# Mutating an antibody Fv against dimethylamine corrinoid protein 2

The target is the B12-binding domain of dimethylamine corrinoid protein 2 from Methanosarcina acetivorans.

Target sequence: LGVIVNGTVEGDVHDIGKSIVSTMLQSAGFEVHDIGRDVPIKNFVEKAKEVNADMIGLSALMTTTMQGQRDVIELLKEEGMRERVKVMVGGAPATQAWADKIGADCYAENASEAVAKAKELLLGK

Starting Fv, numbered sequentially along VH and along VL: VH: QVQLVQSGAEVKKPGASVKVSCKAFGYTFTSYAIHWVRQAPGQGLEWVGWIAPKRGTTRYAQKFQGRVTMTRDTSISTAYMELSRLRSDDTAVYYCARQDDSARSTTWSWGQGTMVTVSS VL: DIQMTQSPSSVSASVGDRVTIACQASQYVREFVNWYQQRPGKAPQLLIYKASNLQSGVPSRFSGSGSGTDFTLTINSLQPEDFATYYCQQYNQDPFTFGGGTKLEIK

Computed backbone of the complex, before any changes:
Amino acid sequence: LGVIVNGTVEGDVHDIGKSIVSTMLQSAGFEVHDIGRDVPIKNFVEKAKEVNADMIGLSALMTTTMQGQRDVIELLKEEGMRERVKVMVGGAPATQAWADKIGADCYAENASEAVAKAKELLLGK
Amino acid sequence: QVQLVQSGAEVKKPGASVKVSCKAFGYTFTSYAIHWVRQAPGQGLEWVGWIAPKRGTTRYAQKFQGRVTMTRDTSISTAYMELSRLRSDDTAVYYCARQDDSARSTTWSWGQGTMVTVSS
Amino acid sequence: DIQMTQSPSSVSASVGDRVTIACQASQYVREFVNWYQQRPGKAPQLLIYKASNLQSGVPSRFSGSGSGTDFTLTINSLQPEDFATYYCQQYNQDPFTFGGGTKLEIK
């Protein structure tokens, strides 16, 4: 259906919420590549290219690590992939305002919303 | 306004190399990929490869792998394409193009082209 | 590599005619196809991005459609300046391959 790379950004070791999102996306029928936590910025983009991902999910649970979400978006632009890959951001300090500021495609407050937003963006709903 | 200005026409002998430059104006050079595309006389467009200028990451079409090298000098906002072991069928106009890639659109801005003629 | 097969290779048409140009990808490319116009001696110019989106400054007589593998460019009510060569290009994955071109000539 759609291919999603999901992980927690570099410097952030939180894993439980991200793993729940991955599980729910898998249950909804997406091909999910959960690359873990404390994931270097370049690894998101490298994995997305390797699997021809439709979406990257970026979790950050601390305000100090939220910059990693912006950094992935910037790297996608630099490599000419930004239009081809949707970006979802999440985590407690992230907000819709933050998502808009960094140019993400959506913000998801919880795992149920992540599934709904992924369907909307990737399936046209 | 975005502008890409390429170096002048070149005439080369078979077996030589050519290095074409592409100087960028009107945008942040390191933020966007530069593609190289060629067009032999009377023929269609052929993608040669791209470079991401910030990190210098490159990708080449398989046909050119081993003969093409793409580089850049970020201090003067200039990308380069060098093609070695030239043959007569490398005669073409070589274009550089910037891919302005965003969440909602992709725009391509092209240089004026550089004619490279390979003749004995 | 993804092949882009463009048809027809040439077409003769009159000012005011409607022309449709087809492009078929050898693999699924979602909607990531661009269309370009190239006038003799000039660099290509983008007309349509992401299959159907008109580039700023391009006249509304140009339109694009399609997704997956089958794409079309339509020119309604041809004008003298539209006689040129047209190319499709996929950018779903590297290498970003072009169609063979369609030369639009005055009849």
């Amino acid at each position: 259906l759609g291919v999603i790379v999901n992980g927690t950004v570099e410097g952030d070791v939180h894993d439980i919420g991200k793993s729940i999102v991955s599980t729910m996306l898998q249950s909804a029928g997406f091909e999910v590549h959960d690359i873990g936590r404390d994931v270097p910025i370049k690894n998101f983009v490298e994995k997305a290219k390797e699997v021809n991902a439709d979406m990257i999910g970026l979790s950050a649970l601390m305000t100090t690590t939220m910059q990693g979400q912006r950094d992935v978006i910037e790297l996608l632009k630099e490599e000419g992939m930004r239009e081809r890959v949707k970006v979802m951001v999440g985590g407690a300090p992230a907000t819709q305002a933050w998502a808009d500021k960094i140019g993400a495609d959506c913000y998801a407050e919880n795992a149920s919303e992540a599934v709904a937003k992924a369907k909307e963006l990737l399936l046209g709903k | 306004q975005v502008q890409l200005v390429q170096s002048g026409a070149e005439v080369k002998k078979p077996g030589a190399s050519v290095k074409v430059s592409c100087k960028a104006f009107g945008y942040t050079f390191t933020s966007y990929a530069i593609h190289w595309v060629r067009q032999a006389p009377g023929q269609g467009l052929e993608w040669v490869g791209w470079i991401a200028p910030k990190r210098g990451t490159t990708r080449y079409a398989q046909k050119f792998q081993g003969r093409v090298t793409m580089t850049r000098d970020t201090s003067i906002s200039t990308a380069y394409m060098e093609l070695s072991r030239l043959r007569s069928d490398d005669t073409a106009v070589y274009y550089c193009a910037r891919q302005d890639d965003s969440a909602r659109s992709t725009t391509w801005s092209w240089g004026q082209g550089t004619m490279v003629t390979v003749s004995s | 590599d993804i092949q882009m097969t463009q048809s027809p290779s040439s077409v003769s048409a009159s000012v005011g005619d409607r022309v449709t140009i087809a492009c078929q990808a050898s693999q699924y490319v979602r909607e990531f196809v661009n269309w370009y116009q190239q006038r003799p001696g000039k660099a290509p110019q983008l007309l349509i991005y992401k299959a159907s989106n008109l580039q700023s400054g391009v006249p509304s007589r140009f339109s694009g459609s399609g997704s997956g593998t089958d794409f079309t460019l339509t020119i309604n009510s041809l004008q003298p300046e539209d006689f040129a060569t047209y190319y499709c290009q996929q950018y779903n994955q590297d290498p970003f391959t072009f169609g063979g071109g369609t030369k639009l000539e005055i009849k």

All structures and binding outcomes here are computed rather than measured.

## Step 1: VH T57Y

The VH T57Y variant is predicted to perform worse than the parent sequence, here the starting Fv. In CDR-H2, VH T57 only grazes target E79, whereas the larger tyrosine rests against target K42 and L75. Nearby, VH K54 and R55 gain backbone hydrogen bonds to target E78, but VH K54 loses its packing and salt bridge there. That loss may outweigh the new contacts, and threonine stays.

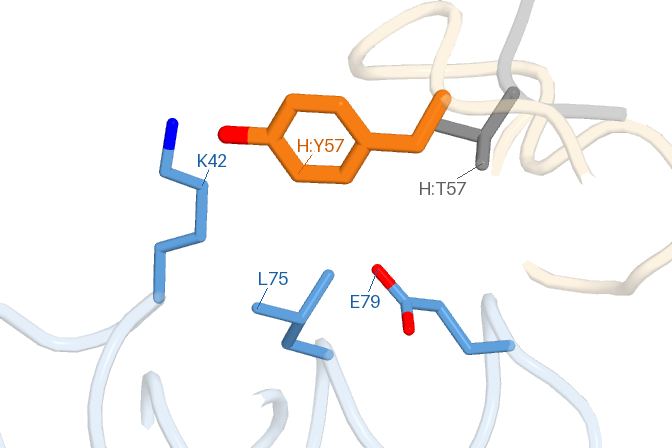
VH T57Y with target K42, L75 and E79, showing the old side chain in gray, the new one in orange and target residues in blue. Here and below, any dashes link polar atoms that lie close in one sampled model; some don't hold up in repeat predictions, and the text doesn't count them.

## Step 2: VH Q99Y

The binder is changed by VH Q99Y, and a large impairment of predicted binding follows. In CDR-H3, VH Q99 lies against target G80 and hydrogen-bonds to its backbone. With tyrosine, the complex has no reliable pose. Glycine lets a partner approach the main chain closely, and a bulky ring probably cannot reproduce the glutamine's fit. We keep glutamine.

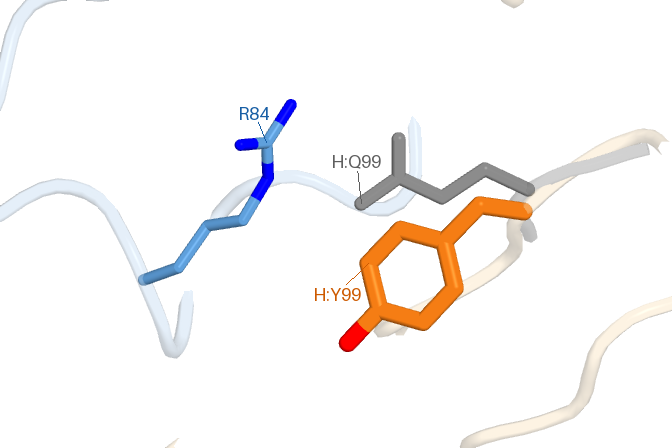
VH Q99Y with target R84, the old binder overlaid on the new pose.

## Step 3: VH A33S

With VH A33S, modelled binding holds steady. The CDR-H1 alanine brushes target E78, and serine makes only glancing contact with target K77, E78 and G80. VH K54 and R55 gain backbone hydrogen bonds to target E78, while the VH K54 salt bridge disappears. The added hydroxyl finds no firm partner, and the parent sequence is unchanged.

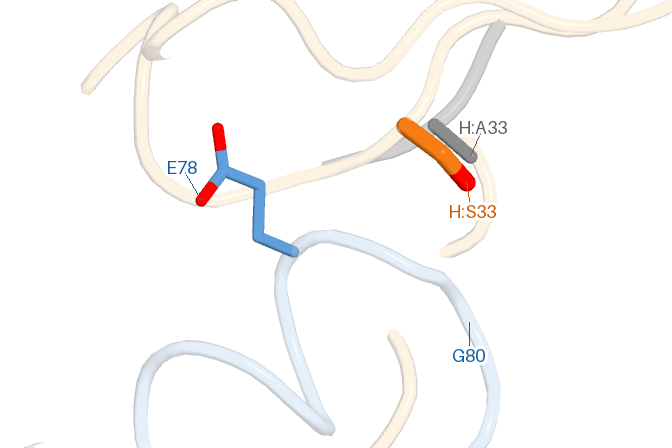
VH A33S beside target E78 and G80.

## Step 4: VH D101V

For VH D101V, the prediction flags a large affinity loss. This CDR-H3 aspartate sits against target G80 and R82 and hydrogen-bonds to the backbone of target M81, R82 and E83, although it also lies near the like charge of target E83. The valine variant cannot be placed with confidence. Valine removes the repulsion, but its side chain cannot form hydrogen bonds, which seem to matter more here. The mutation is dropped.

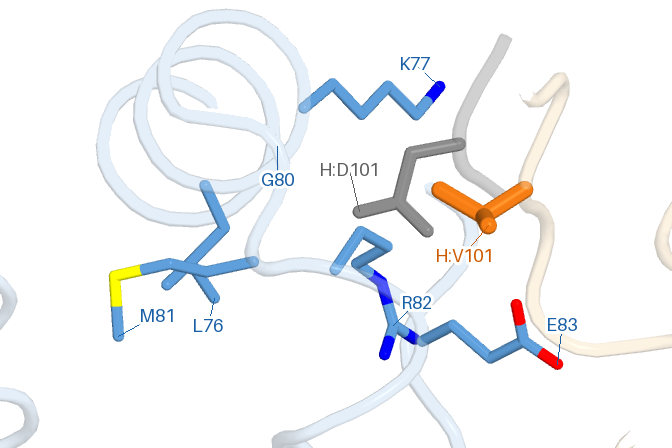
VH D101V with target K77, G80, M81, R82 and E83.

## Step 5: VH R59M/S105K/T106K

The VH R59M/S105K/T106K variant is expected to bind far worse than the parent sequence. Beforehand, VH R59 in CDR-H2 sits near the like-charged target K49. In CDR-H3, VH S105 skims target E83, and VH T106 hydrogen-bonds to it.

Removing a repulsion and placing lysines near a glutamate sounds favorable, yet no dependable complex emerges. Disturbing the bonds of VH T106 is one possible cause, but the mutations cannot be judged separately. None is kept.

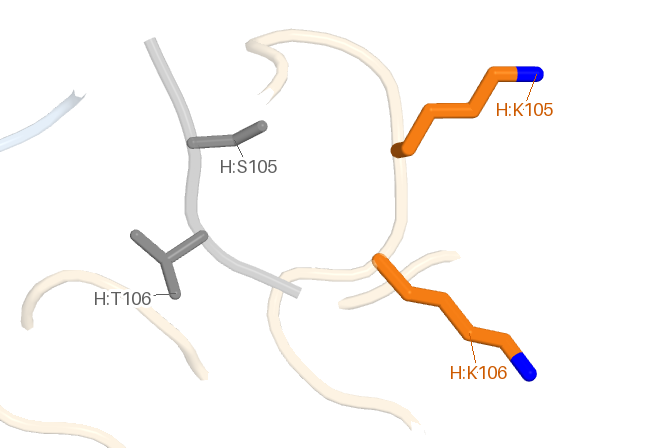
VH T106K and S105K, with the old binder overlaid on the new pose and no target residue near enough to draw.

## Step 6: VH R55D

The mutation VH R55D severely impairs predicted binding. The CDR-H2 arginine leans on target L75, while the aspartate variant has no trustworthy placement. Aspartate is probably too short for that packing, and it brings negative charge toward a target helix that already carries E78 and E79. Arginine remains.

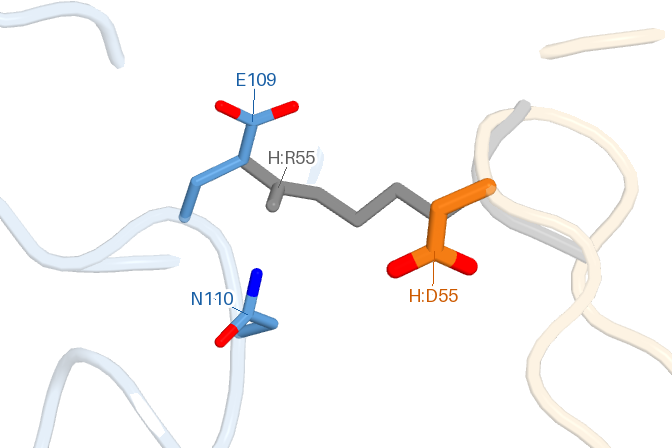
VH R55D with target E109 and N110, the old binder superimposed on the new pose.

## Step 7: VH R55K/S102G and VL N92I

With VH R55K/S102G and VL N92I, modelled binding drops sharply. In the parent sequence, VH R55 contacts target L75, VH S102 bonds backbone to backbone with target E83, and the backbone of VL N92 in CDR-L3 bonds to target R84. The variant's pose is too uncertain to read. Backbone bonds depend on loop shape, which flexible glycine or branched isoleucine could alter, though neither is tested alone. We discard the set.

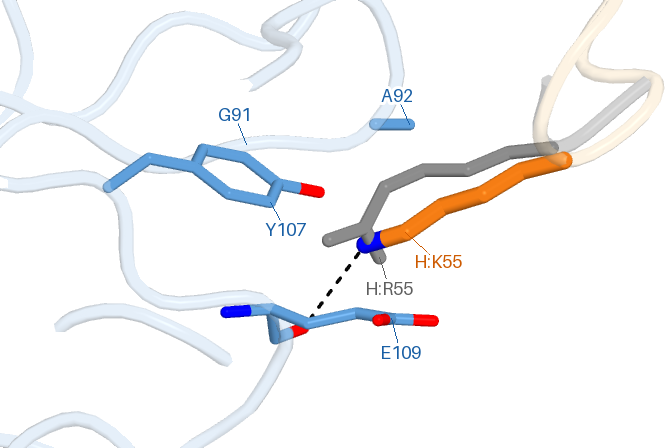
VH R55K with target G91, A92, Y107 and E109, the old binder overlaid on the new pose.

## Step 8: VH S102Y and VL R30E/N92E

A large predicted affinity loss is flagged for VH S102Y with VL R30E/N92E. In CDR-L1, VL R30 forms a salt bridge with target D54 and a hydrogen bond to the backbone of target R84. The other mutated positions supply the backbone bonds just described. No convincing pose results. Reversing the charge opposite target D54 is a plausible cause, although the accompanying mutations may contribute. The parent sequence stands.

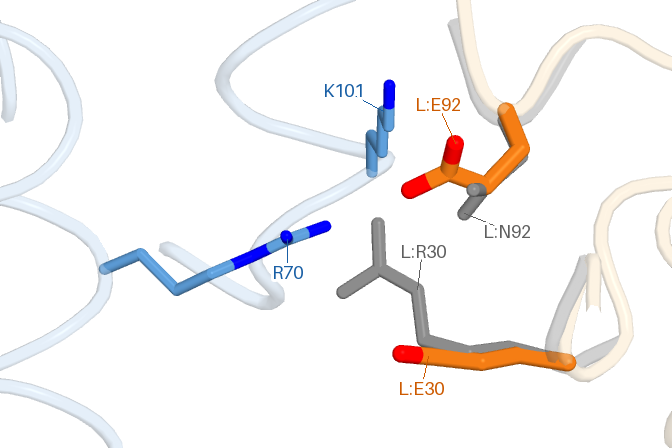
VL N92E and R30E with target R70 and K101, the old binder superimposed on the new pose.

## Step 9: VH A33H

The VH A33H variant is predicted to perform slightly better than the parent sequence. Where alanine hardly reaches the target, histidine hydrogen-bonds to the backbone of target K77 and E78 and packs against target E79. Its longer reach toward the helix end may explain the gain.

CDR-H2 adjusts as well. VH K54 moves its salt bridge from target E78 to E74, VH R55 shifts from target L75 to E78, and VH T57 gains a hydrogen bond to target E78. We carry VH A33H forward.

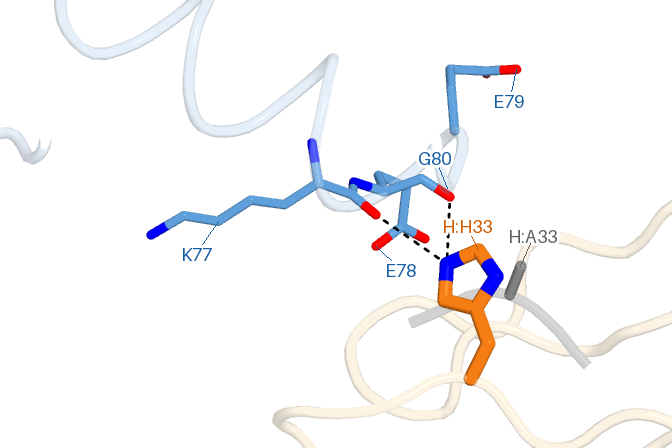
VH A33H with target K77, E78, E79 and G80.

## Step 10: VH K54N and VL Y28Q/Y91E

The binder is changed by VH K54N and VL Y28Q/Y91E, and predicted binding suffers greatly. VH K54 supplies the salt bridge to target E74, VL Y28 lightly touches target N52, and VL Y91 in CDR-L3 holds target R84 through packing and a backbone hydrogen bond. The variant has no reliable binding geometry. Glutamate could in principle pair with arginine, but giving up both an aromatic surface and a salt bridge may cost too much. These mutations are set aside.

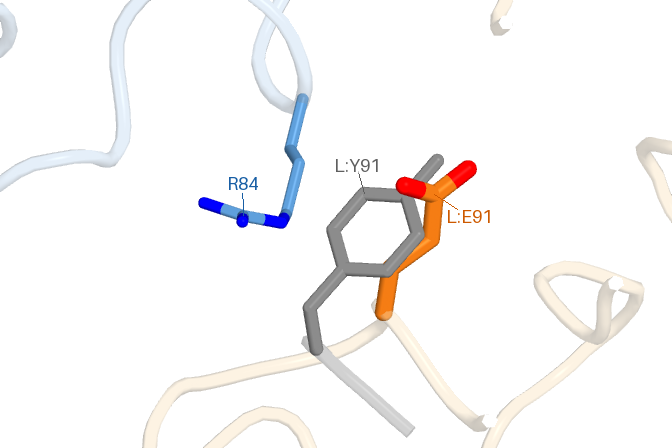
VL Y91E with target R84.

## Step 11: VH H33A/A103P and VL R30K

With VH H33A/A103P and VL R30K, modelled binding rises slightly. Restoring VH A33 gives up the histidine's contacts, while VH P103 in CDR-H3 packs against target R82, where alanine only grazed target E83. VH Y32 now meets target K77, and VH K54 and R55 return to target E78 and L75, respectively.

VL K30 keeps the salt bridge to target D54, bonds to the backbone of target N52 instead of A53, and avoids the arginine's close approach to target R84. Less repulsion may help, but no single mutation can take the credit. All three enter the parent sequence.

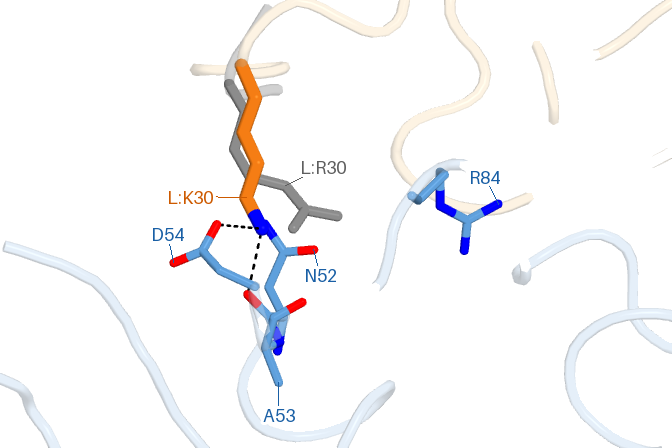
VL R30K with target N52, A53, D54 and R84.

## Step 12: VH D101S

For VH D101S, the prediction flags an affinity gain. Serine keeps the contact with target G80 and the hydrogen bonds to the backbone of target R82 and E83, and adds a backbone-to-backbone bond with target E83. Some packing and the bond to target M81 are lost, but so is the repulsion from target E83.

Compare valine in step 4. Both replacements remove the charge, but only serine retains side-chain hydrogen bonding, which suggests that this site prefers a small, neutral, polar residue. We keep VH S101.

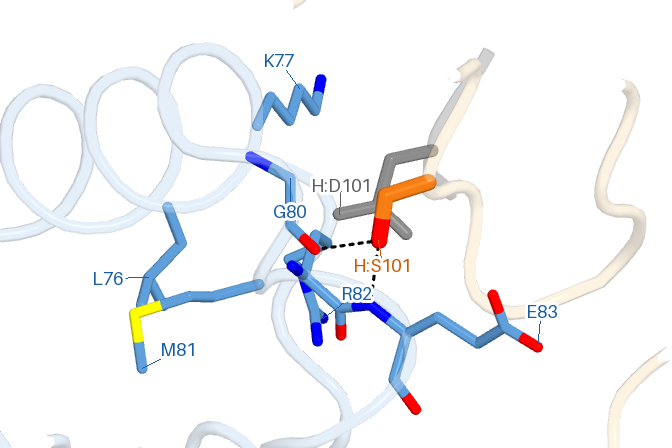
VH D101S with target K77, G80, M81, R82 and E83.

## Step 13: VH S31R/Q99N and VL F96G

The variant with VH S31R/Q99N and VL F96G is computed to bind far worse than the parent sequence. Beforehand, VH S31 in CDR-H1 brushes target K77 and E78, VL F96 in CDR-L3 brushes target R84, and VH Q99 bonds to the backbone of target G80. The new pose is uncertain. Asparagine may fall short of that backbone, arginine may crowd the helix, or glycine may leave a cavity. We retain none of them.

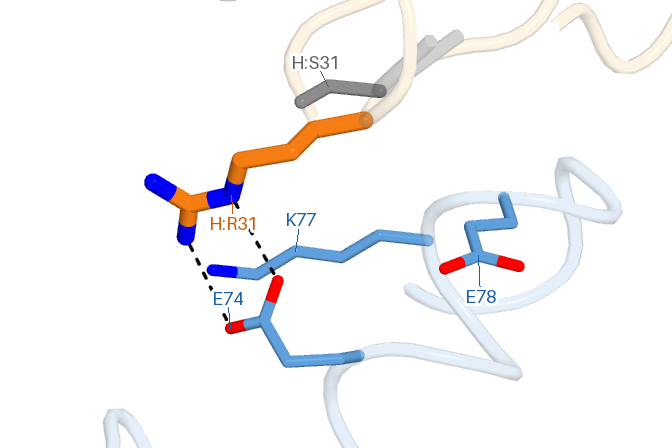
VH S31R with target E74, K77 and E78.

## Step 14: VH A33V/P103A and VL E31P

The mutations VH A33V/P103A and VL E31P enhance predicted binding. VH V33 packs against target E79, as histidine did, replacing alanine's faint contacts. VH A103 trades the proline's packing against target R82 for light contact with target R82, E83, K86 and D105, and VH T106 loses a hydrogen bond to target E83.

Neither residue at VL position 31 contacts the target steadily, so any effect there is presumably indirect, perhaps through the shape of CDR-L1. The three mutations go forward together.

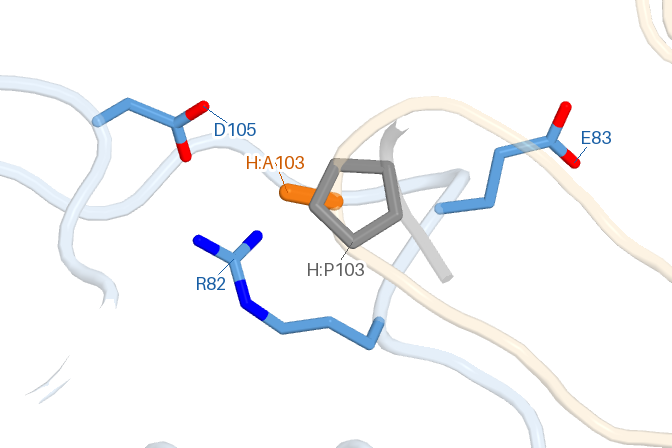
VH P103A with target R82, E83 and D105.

## Step 15: VH K54R/S105H and VL Q93N

With VH K54R/S105H and VL Q93N, modelled binding drops. VH R54 preserves the lysine's packing and salt bridge with target E78, while VH H105 and VL N93 remain marginal contacts of target E83 and N52, respectively.

The main losses lie elsewhere: the salt bridge from VH R55 to target E78, and the hydrogen bonds from VH S101 to target G80 and from VL N92 to target R84. The set appears to unsettle its neighbors, and we leave it behind.

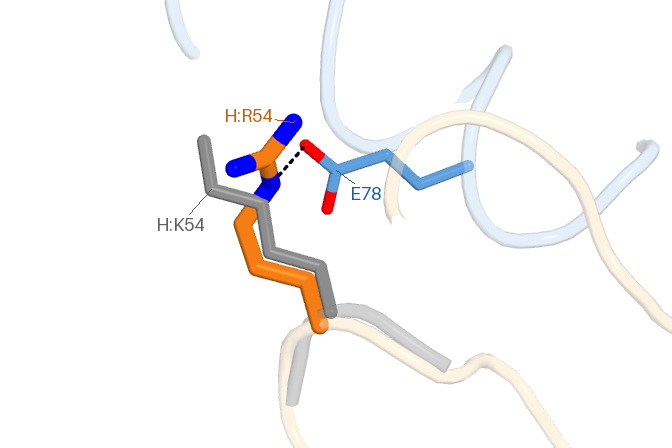
VH K54R beside target E78.

## Step 16: VH Q99Y and VL K30Y/N92S

A large predicted affinity loss is flagged for VH Q99Y with VL K30Y/N92S. The original residues hold separate sites: VH Q99 meets target G80, VL K30 meets target N52 and D54, and VL N92 meets target R84. No credible pose is found. VH Q99Y was damaging alone in step 2 and may suffice here, while VL Y30 also lacks the charge for a salt bridge. The parent sequence is unchanged.

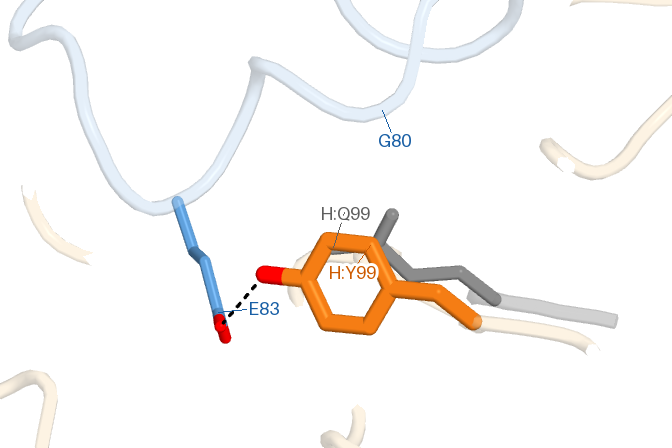
VH Q99Y with target G80 and E83.

## Step 17: VH Q99E

The VH Q99E variant is predicted to perform far worse than the parent sequence. Glutamate is nearly the same shape as the glutamine that bonds to target G80, yet the complex can no longer be placed reliably. Its carboxylate cannot donate a hydrogen bond to a backbone carbonyl, and it adds negative charge near an acidic surface. Either could explain the loss, so size alone seems insufficient. Glutamine stays.

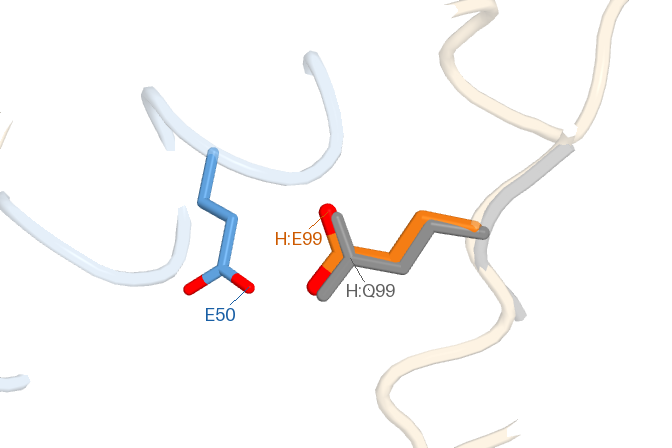
VH Q99E with target E50, the old binder overlaid on the new pose.

## Step 18: VH A103P

The binder is changed by VH A103P, and predicted binding is impaired. Proline replaces alanine's light contacts with packing against target R82, which VH S101 now also touches. However, VH T106 loses its packing against target E83, and VL N92 exchanges its backbone bond to target R84 for a hydrogen bond to target N52.

Proline may constrain CDR-H3 at its neighbors' expense. This suggests that its removal helped in step 14, and that the slight gain in step 11 may have come despite it. We keep alanine.

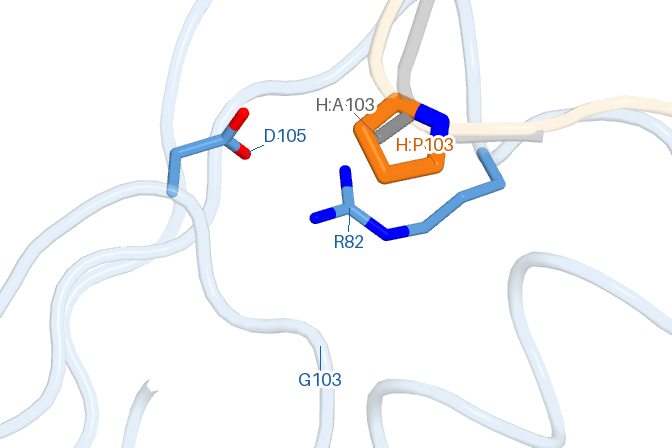
VH A103P with target R82, G103 and D105.

## The final design: VH A33V/D101S and VL R30K/E31P

The best design is the parent sequence established in step 14. Its predicted binding is far better than that of the starting Fv, and its interface is modelled with moderate confidence.

Final sequence: VH: QVQLVQSGAEVKKPGASVKVSCKAFGYTFTSYVIHWVRQAPGQGLEWVGWIAPKRGTTRYAQKFQGRVTMTRDTSISTAYMELSRLRSDDTAVYYCARQDSSARSTTWSWGQGTMVTVSS VL: DIQMTQSPSSVSASVGDRVTIACQASQYVKPFVNWYQQRPGKAPQLLIYKASNLQSGVPSRFSGSGSGTDFTLTINSLQPEDFATYYCQQYNQDPFTFGGGTKLEIK

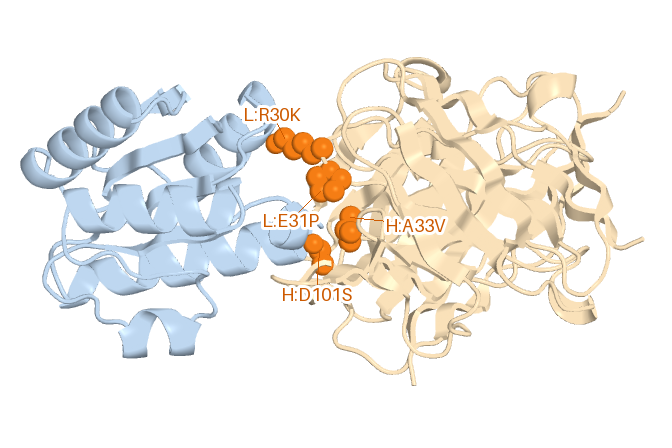
The whole final complex, with the target in pale blue, the binder in pale orange and side chains that differ from the start as orange spheres.

## What this target wants from a binder

The predictions favor neutral hydrogen-bonding side chains against the target backbone from G80 to E83. Glutamine at VH 99 and serine at VH 101 have the clearest support from single mutations, and the backbone of VH S102 extends this network.

Along the target helix, the favored design places positive charges, VH K54 and R55, beside target E78, and packs VH W50 and V33 against target E79. VH 33 appears to benefit from a side chain large enough to make that contact. On the other side, VL K30 pairs with target D54, while aromatic VL F32 and Y91 and the backbone of VL N92 hold target R84. The VL preferences are less certain, since they rest on modelled contacts and combined mutations.

The predictions argue against acidic residues at VH 55 or 99, tyrosine at VH 57 or 99, valine at VH 101 and proline at VH 103. More generally, they disfavor extra packing that comes at the cost of established polar contacts without adequate replacements.